# Designing a minibinder against a RidA family protein

How can a helical binder grip a surface that mixes nonpolar patches with exposed charges? This site, on a RidA family protein from Alphaproteobacteria, sets prolines, alanines, leucine and phenylalanine beside arginine, lysine and aspartate. A binder must cover the nonpolar groups while leaving the charged ones access to water or a partner.

Target sequence: MLKRHNPTTVRPVKPPFDTIFAHVVELQSPQKLYFIAGQIGLDPQGQTPAFFDAQCHETMDSVEAILSSFDLSVNNILRVVYYVTDPANLPALTKIRQDRWGSFEAPAVTTLVVAALARPELLVEIEVTAGC

Starting binder, 94 residues: GLTLAEKYDVFIEELEEVEDPQEGMDFLIWIYLQVYDEMSPEILEEHEEMVREAARLAAEYYRTGDPELFEELKEVVREKLRIIRELAEEVEAQ

A model of the two together, with the target as the first chain:
Amino acid sequence: MLKRHNPTTVRPVKPPFDTIFAHVVELQSPQKLYFIAGQIGLDPQGQTPAFFDAQCHETMDSVEAILSSFDLSVNNILRVVYYVTDPANLPALTKIRQDRWGSFEAPAVTTLVVAALARPELLVEIEVTAGC
Amino acid sequence: GLTLAEKYDVFIEELEEVEDPQEGMDFLIWIYLQVYDEMSPEILEEHEEMVREAARLAAEYYRTGDPELFEELKEVVREKLRIIRELAEEVEAQ
Repeated sequence: MLKRHNPTTVRPVKPPFDTIFAHVVELQSPQKLYFIAGQIGLDPQGQTPAFFDAQCHETMDSVEAILSSFDLSVNNILRVVYYVTDPANLPALTKIRQDRWGSFEAPAVTTLVVAALARPELLVEIEVTAGC
Repeated sequence: GLTLAEKYDVFIEELEEVEDPQEGMDFLIWIYLQVYDEMSPEILEEHEEMVREAARLAAEYYRTGDPELFEELKEVVREKLRIIRELAEEVEAQ
């Protein structure tokens, strides 16, 4: 069972962000931990969509597909690191996160704006740690 | 409920309560979430430019410690919010 903690000794997690991250995620008595390689946004043809929203959705689809292969769901995510290459995409990233993953248990989250990802066409990469 | 232009009037007033660039970035994301379904492509483009400019000035502020850069950041955001407000009002006036 995952427990979420937002200690009062640090800045509060304000709505609407409280549905998409928590300061701490505790997993009691884990049986398995999954360290998922960073996922990138490839469409069914193996191409990277040009627009951020499409890349983000493909990337999240890949994460969900991997989780499903192990009989896990988004509720099993303990920690997510979001990497984006343009801060202008942070609002869209947050909206997509809220829409797709905001109804699940919120993970610990780090969001980074980086100079580049390993391929120049990549606008987003998502690194997930999951457990059960 | 409020029109889109009226929502931006509220956002412009609320900007004055923002005290640091990190709080400012959260504020810009929150605005986006409030009005996403009402954004035209032109308004979306202005919002994206606003976030990019705010992030650049915030990074320079933290690198240099220059208090003038935070004031410049707030002025840039204020002007962008006013531009978006006018775009929203133009659609309303049609």

All structures and binding effects here are computed, and none has been tested experimentally. Every replacement is in the binder, and each design is built from and compared with the reference, the best design so far.

## L33K and E48Q

Could L33K with E48Q give the binder a tighter hold?

Result: No, a much looser hold is predicted. In helix 2, L33 rests against target P16, T94 and K95, while E48 in helix 3 only grazes target A88. The new design has no reliable pose. A positive charge beside target K95 may be unfavorable, but neither replacement is tested alone.

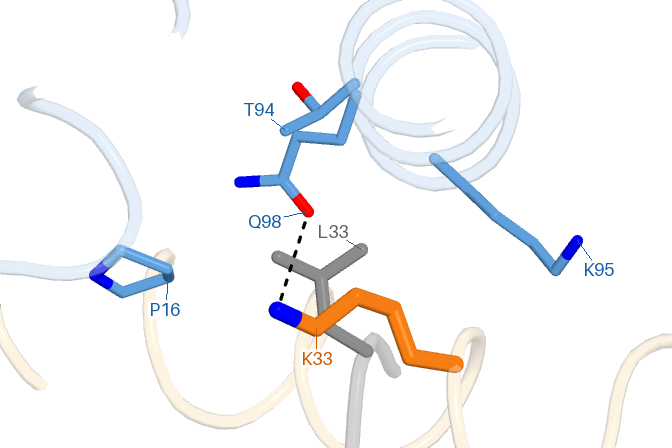
L33K near target P16, T94, K95 and Q98, with the old side chain gray, the new one orange and target residues blue. The close-ups each come from a single predicted structure, whose polar contacts are dashed; some don't hold up in repeat predictions, and the text doesn't count them.

## Y36E and V51Y

Should Y36E with V51Y be considered a downgrade from the reference?

Result: Yes, a predicted downgrade. E36 still lies against target K95, but forms no salt bridge. Y51 keeps valine's contacts with target A88 and P91 and adds P87 and L90. Losing the ring at 36 or adding bulk at 51 could outweigh that wider coverage.

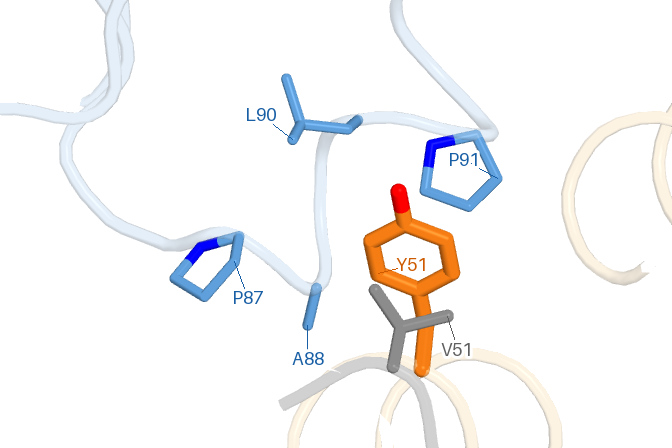
V51Y with target P87, A88, L90 and P91.

## M25L and L33A

Is M25L with L33A a gain, a loss or neutral for binding?

Result: A large predicted loss. M25 in helix 2 only brushes target L90, whereas L33 covers target P16, T94 and K95. No dependable pose emerges. Alanine probably leaves leucine's space unfilled, though M25L may contribute.

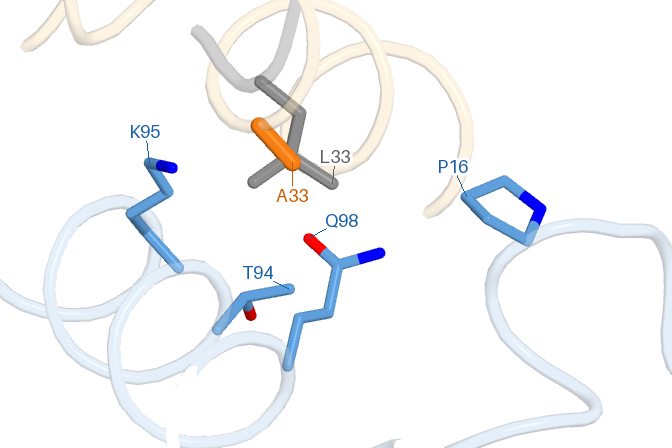
L33A with target P16, T94, K95 and Q98.

## H47L

Could H47L tighten the binder's grip?

Result: No, the modeled grip is far looser. H47 in helix 3 skims target P91, while leucine makes no lasting target contact. Binder Y32 also loses its contact with target K95. Added hydrophobicity is evidently insufficient here, and a flat ring may fit better than a branched chain.

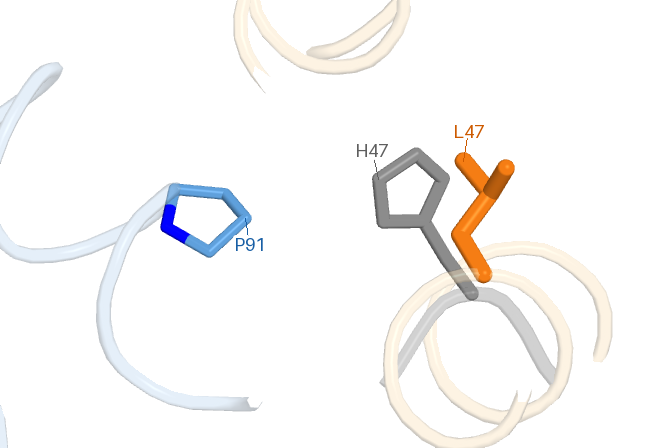
H47L beside target P91.

## Q22E

Is Q22E a step down from the reference?

Result: No, a predicted upgrade. Q22 in helix 2 has no steady partner, but the similarly sized, negative glutamate lies against target R11 and forms a salt bridge. That pairing plausibly outweighs the contacts lost between binder Y32 and target K95 and between binder L33 and target P16. This design becomes the reference.

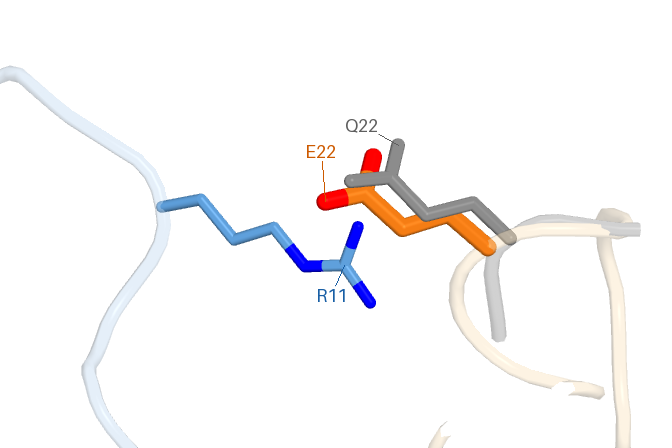
Q22E beside target R11.

## D26V and L33T

Does D26V with L33T count as a gain, a loss or neutral?

Result: A large computed loss. In the reference, D26 in helix 2 forms a salt bridge with target R11 and touches target F17, and L33 meets target K95. The new design finds no convincing pose. Valine cannot pair with arginine, and threonine is shorter and more polar than leucine, so either could be responsible.

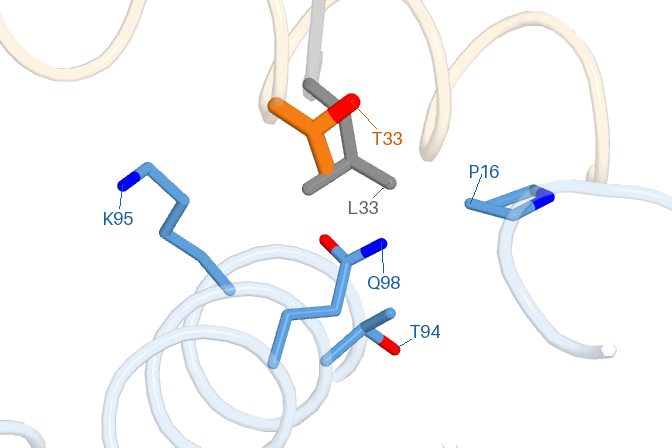
L33T with target P16, T94, K95 and Q98.

## D20E and E23Y

Could D20E with E23Y strengthen the hold on the target?

Result: No, a weaker hold is expected. Binder D20, in a loop, and E23, in helix 2, both graze target R11. E20 loses that contact, while Y23 settles against the arginine. The ring may be a poor exchange for nearby negative charge, although the two effects cannot be separated.

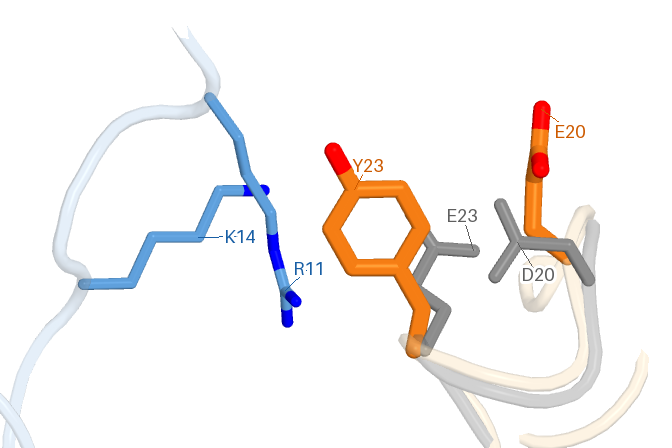
E23Y and D20E with target R11 and K14.

## Y36H

Should Y36H be regarded as a downgrade?

Result: Yes, a large predicted downgrade. Y36 in helix 2 lies against target K95, and with histidine the binder has no trustworthy pose. The smaller, more polar ring probably covers lysine's hydrocarbon stem less well.

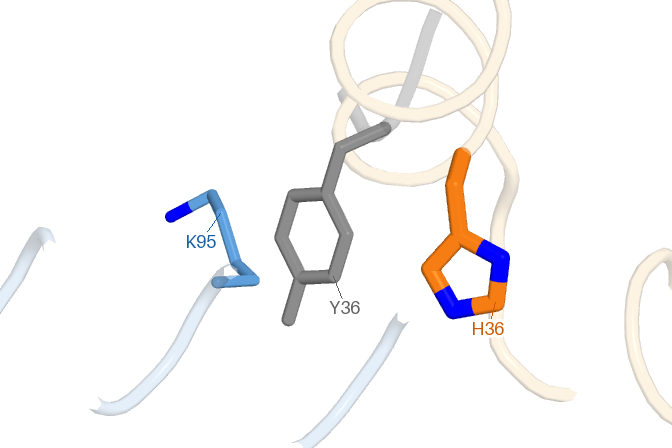
Y36H beside target K95.

## H47F and L73I

Is H47F with L73I a gain, a loss or neutral?

Result: A predicted gain. H47 has no steady target contact in the reference, whereas F47 sits against target P91, and binder Y32 regains target K95. Position 73 in helix 4 stays off the interface with either side chain. An aromatic face against proline is the likelier explanation, but L73I could help indirectly. Both replacements join Q22E in the new reference.

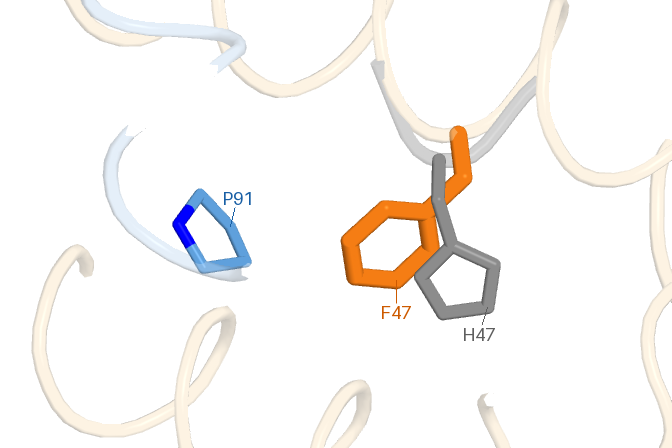
H47F beside target P91.

## Y32H

Could Y32H give the binder a firmer grip?

Result: No, a far weaker grip is predicted. Y32 in helix 2 spans target P91, A92 and K95. Histidine keeps P91 and K95 and adds a hydrogen bond to the P91 backbone, but loses A92. The new bond apparently cannot make up for the broader ring.

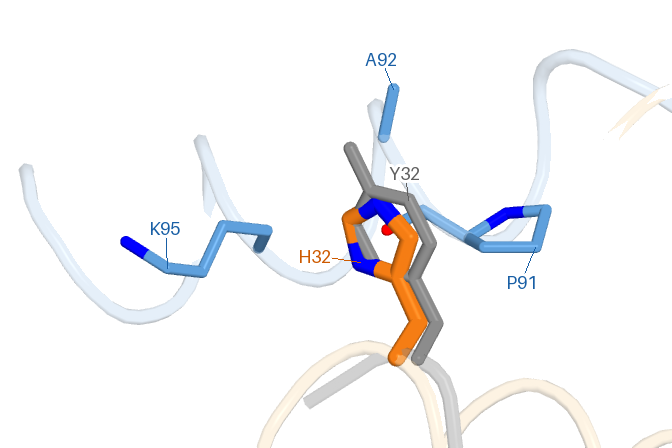
Y32H with target P91, A92 and K95.

## E14L and L33A

Is E14L with L33A a downgrade from the reference?

Result: Yes, a steep one in the model. Binder position 14, in helix 1, has no steady target contact before or after. L33 presses against target T94 and K95, while alanine merely brushes K95. Lost packing is the likely cause, though an indirect effect of E14L remains possible.

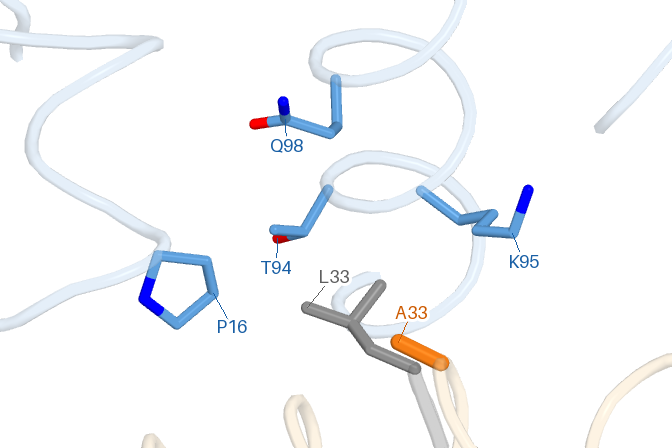
L33A with target P16, T94, K95 and Q98.

## E23Y and R52H

Does E23Y with R52H amount to a gain, a loss or neither?

Result: A large predicted loss. Y23 again lies against target R11, which E23 only grazes. R52 in helix 3 forms a salt bridge with target D86 and rests on target A88, but histidine barely reaches D86, P87 and A88. Being shorter and mostly uncharged, it probably cannot replace arginine, although E23Y may share the cost.

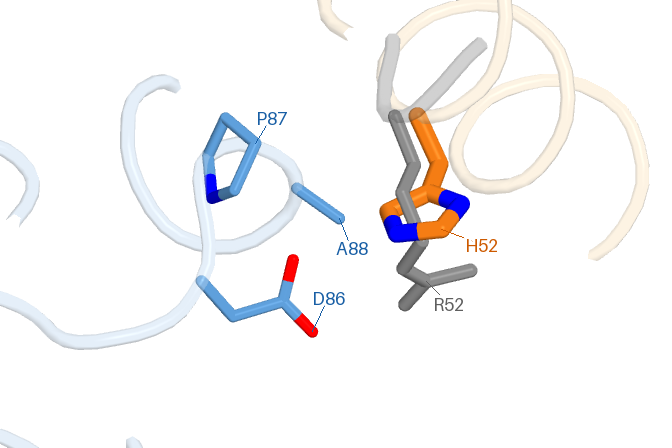
R52H with target D86, P87 and A88.

## L33F and E48N

Could L33F with E48N tighten the hold?

Result: No, the computed hold is looser. F33 keeps leucine's contacts with target T94 and K95 and adds P16 and Q98. N48 touches target A88 just as E48 does, but binder V51 loses target P91. The larger ring may shift the helices, though these contacts do not settle which replacement hurts.

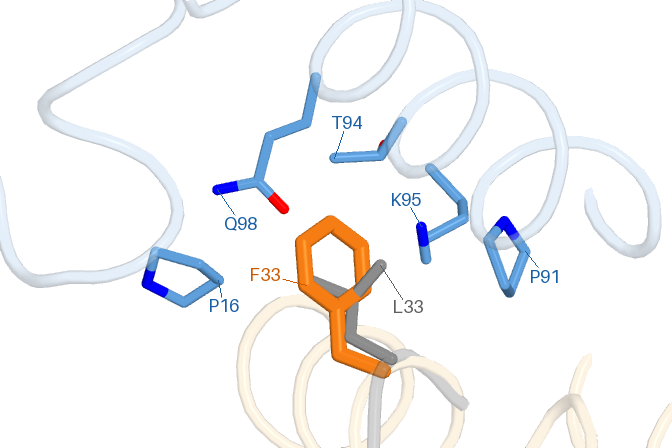
L33F with target P16, P91, T94, K95 and Q98.

## D26Y and Y32F

Should D26Y with Y32F be considered a step down?

Result: Yes, a predicted step down. Y26 still touches target F17 but gives up aspartate's salt bridge to target R11, which binder D20 now engages. F32 retains tyrosine's contacts with target P91, A92 and K95, while binder F47 loses P91. The missing charge at 26 is a plausible cause, but the missing hydroxyl at 32 may also matter.

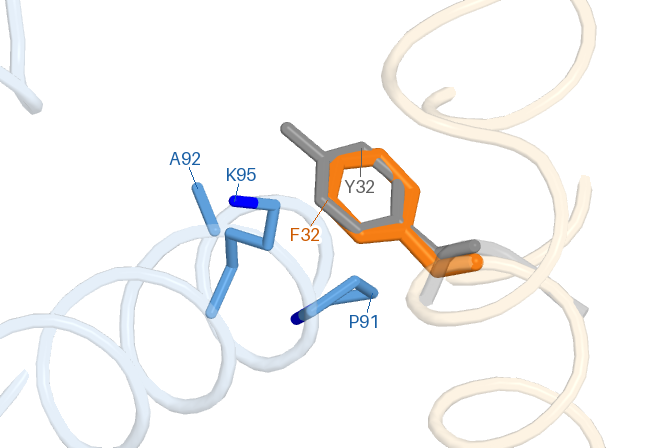
Y32F with target P91, A92 and K95.

## Y36F and F47K

Is Y36F with F47K a gain, a loss or neutral?

Result: A large expected loss. In the reference, Y36 both rests against target K95 and hydrogen-bonds to it, while F47 covers target P91. The replacements remove the hydroxyl from one position and put a charge at the other, and no reliable pose remains. This design alone cannot apportion the effect.

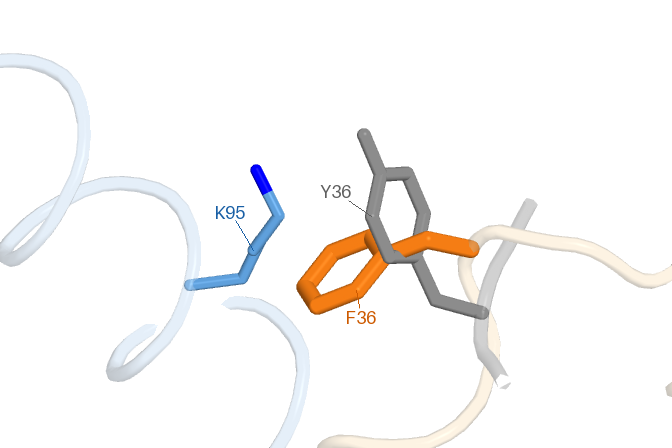
Y36F beside target K95, with the variant laid onto the reference's pose.

## Y36W

Could Y36W give the binder a tighter hold?

Result: No, the predicted hold stays similar. Tryptophan lies against target K95 without tyrosine's hydrogen bond. Given the outcome with histidine, a large aromatic surface seems to matter more than that bond. The reference keeps Y36.

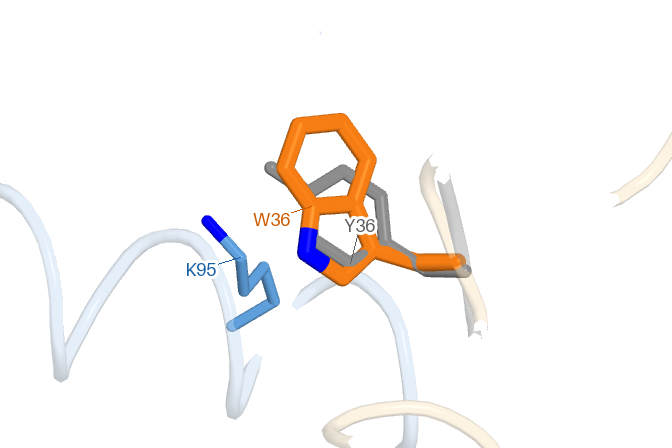
Y36W beside target K95.

## F47K

Is F47K on its own a downgrade?

Result: Yes, a large predicted downgrade. F47 covers target P91, and lysine leaves the binder without a dependable pose. A flexible, charged chain seems ill suited to proline's nonpolar ring. This replacement could account for the earlier paired loss, so the effect of Y36F remains unknown.

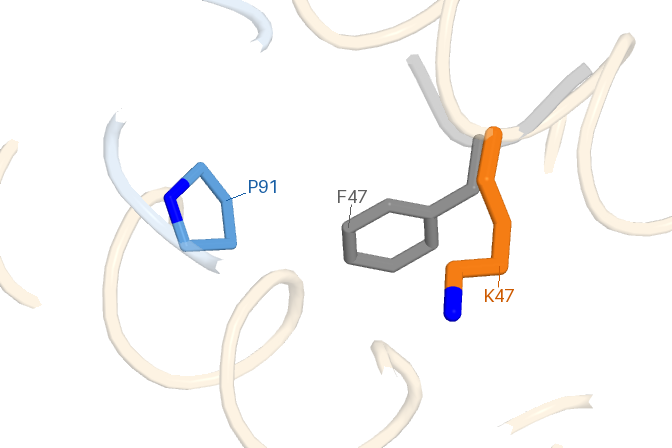
F47K beside target P91, with the variant laid onto the reference's pose.

## V51W

Does V51W rate as a gain, a loss or neutral?

Result: A large modeled loss. V51 in helix 3 fits against target A88 and P91. Tryptophan keeps both, reaches target L90 and hydrogen-bonds to the backbone of target P87. However, binder M25 loses L90 and binder F47 loses P91. The bulky ring probably displaces its neighbors, which would also fit the earlier design containing V51Y.

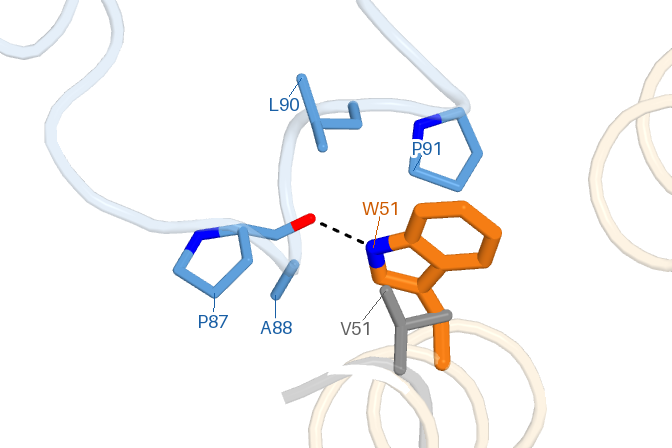
V51W with target P87, A88, L90 and P91.

## The final design

The best design carries Q22E, H47F and L73I. It is predicted to bind far better than the start, and its interface is modeled with confidence.

Final sequence: GLTLAEKYDVFIEELEEVEDPEEGMDFLIWIYLQVYDEMSPEILEEFEEMVREAARLAAEYYRTGDPELFEEIKEVVREKLRIIRELAEEVEAQ

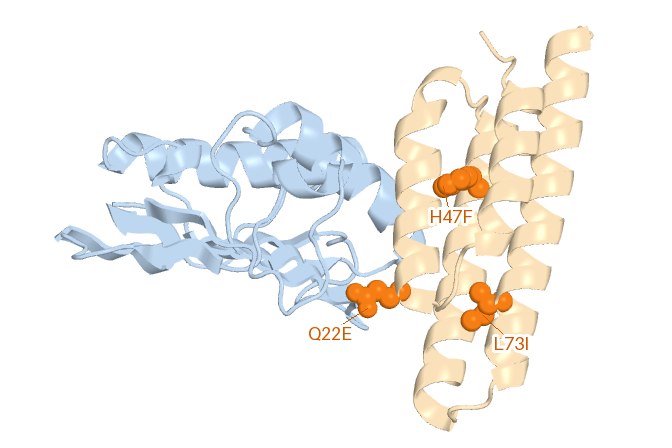
The final complex, with the target pale blue, the binder pale orange and side chains that differ from the start as orange spheres.

## What this target wants

The predictions favor a close-fitting nonpolar center built from binder helices 2 and 3. Binder I29 covers target F17, L90, P91 and T94, while M25, W30 and A55 meet target L90, P16 and P87 respectively. Around target P91 and K95, the preferred binder side chains are tyrosine at 32, tyrosine or tryptophan at 36, and phenylalanine at 47. Leucine at 33 and compact valine at 51 complete the fit.

Around that center, the models favor complementary charges: binder E22 and D26 for target R11, and binder R52 for target D86. The evidence is most direct at 22, since 26 and 52 change only in paired designs.

The predictions argue against histidine at 32 or 36, leucine or lysine at 47, and tryptophan at 51. Less directly, they discourage small, polar or bulkier side chains at 33 and the removal of existing salt bridges. An added contact or hydrogen bond appears worthwhile only when the main surrounding packing survives.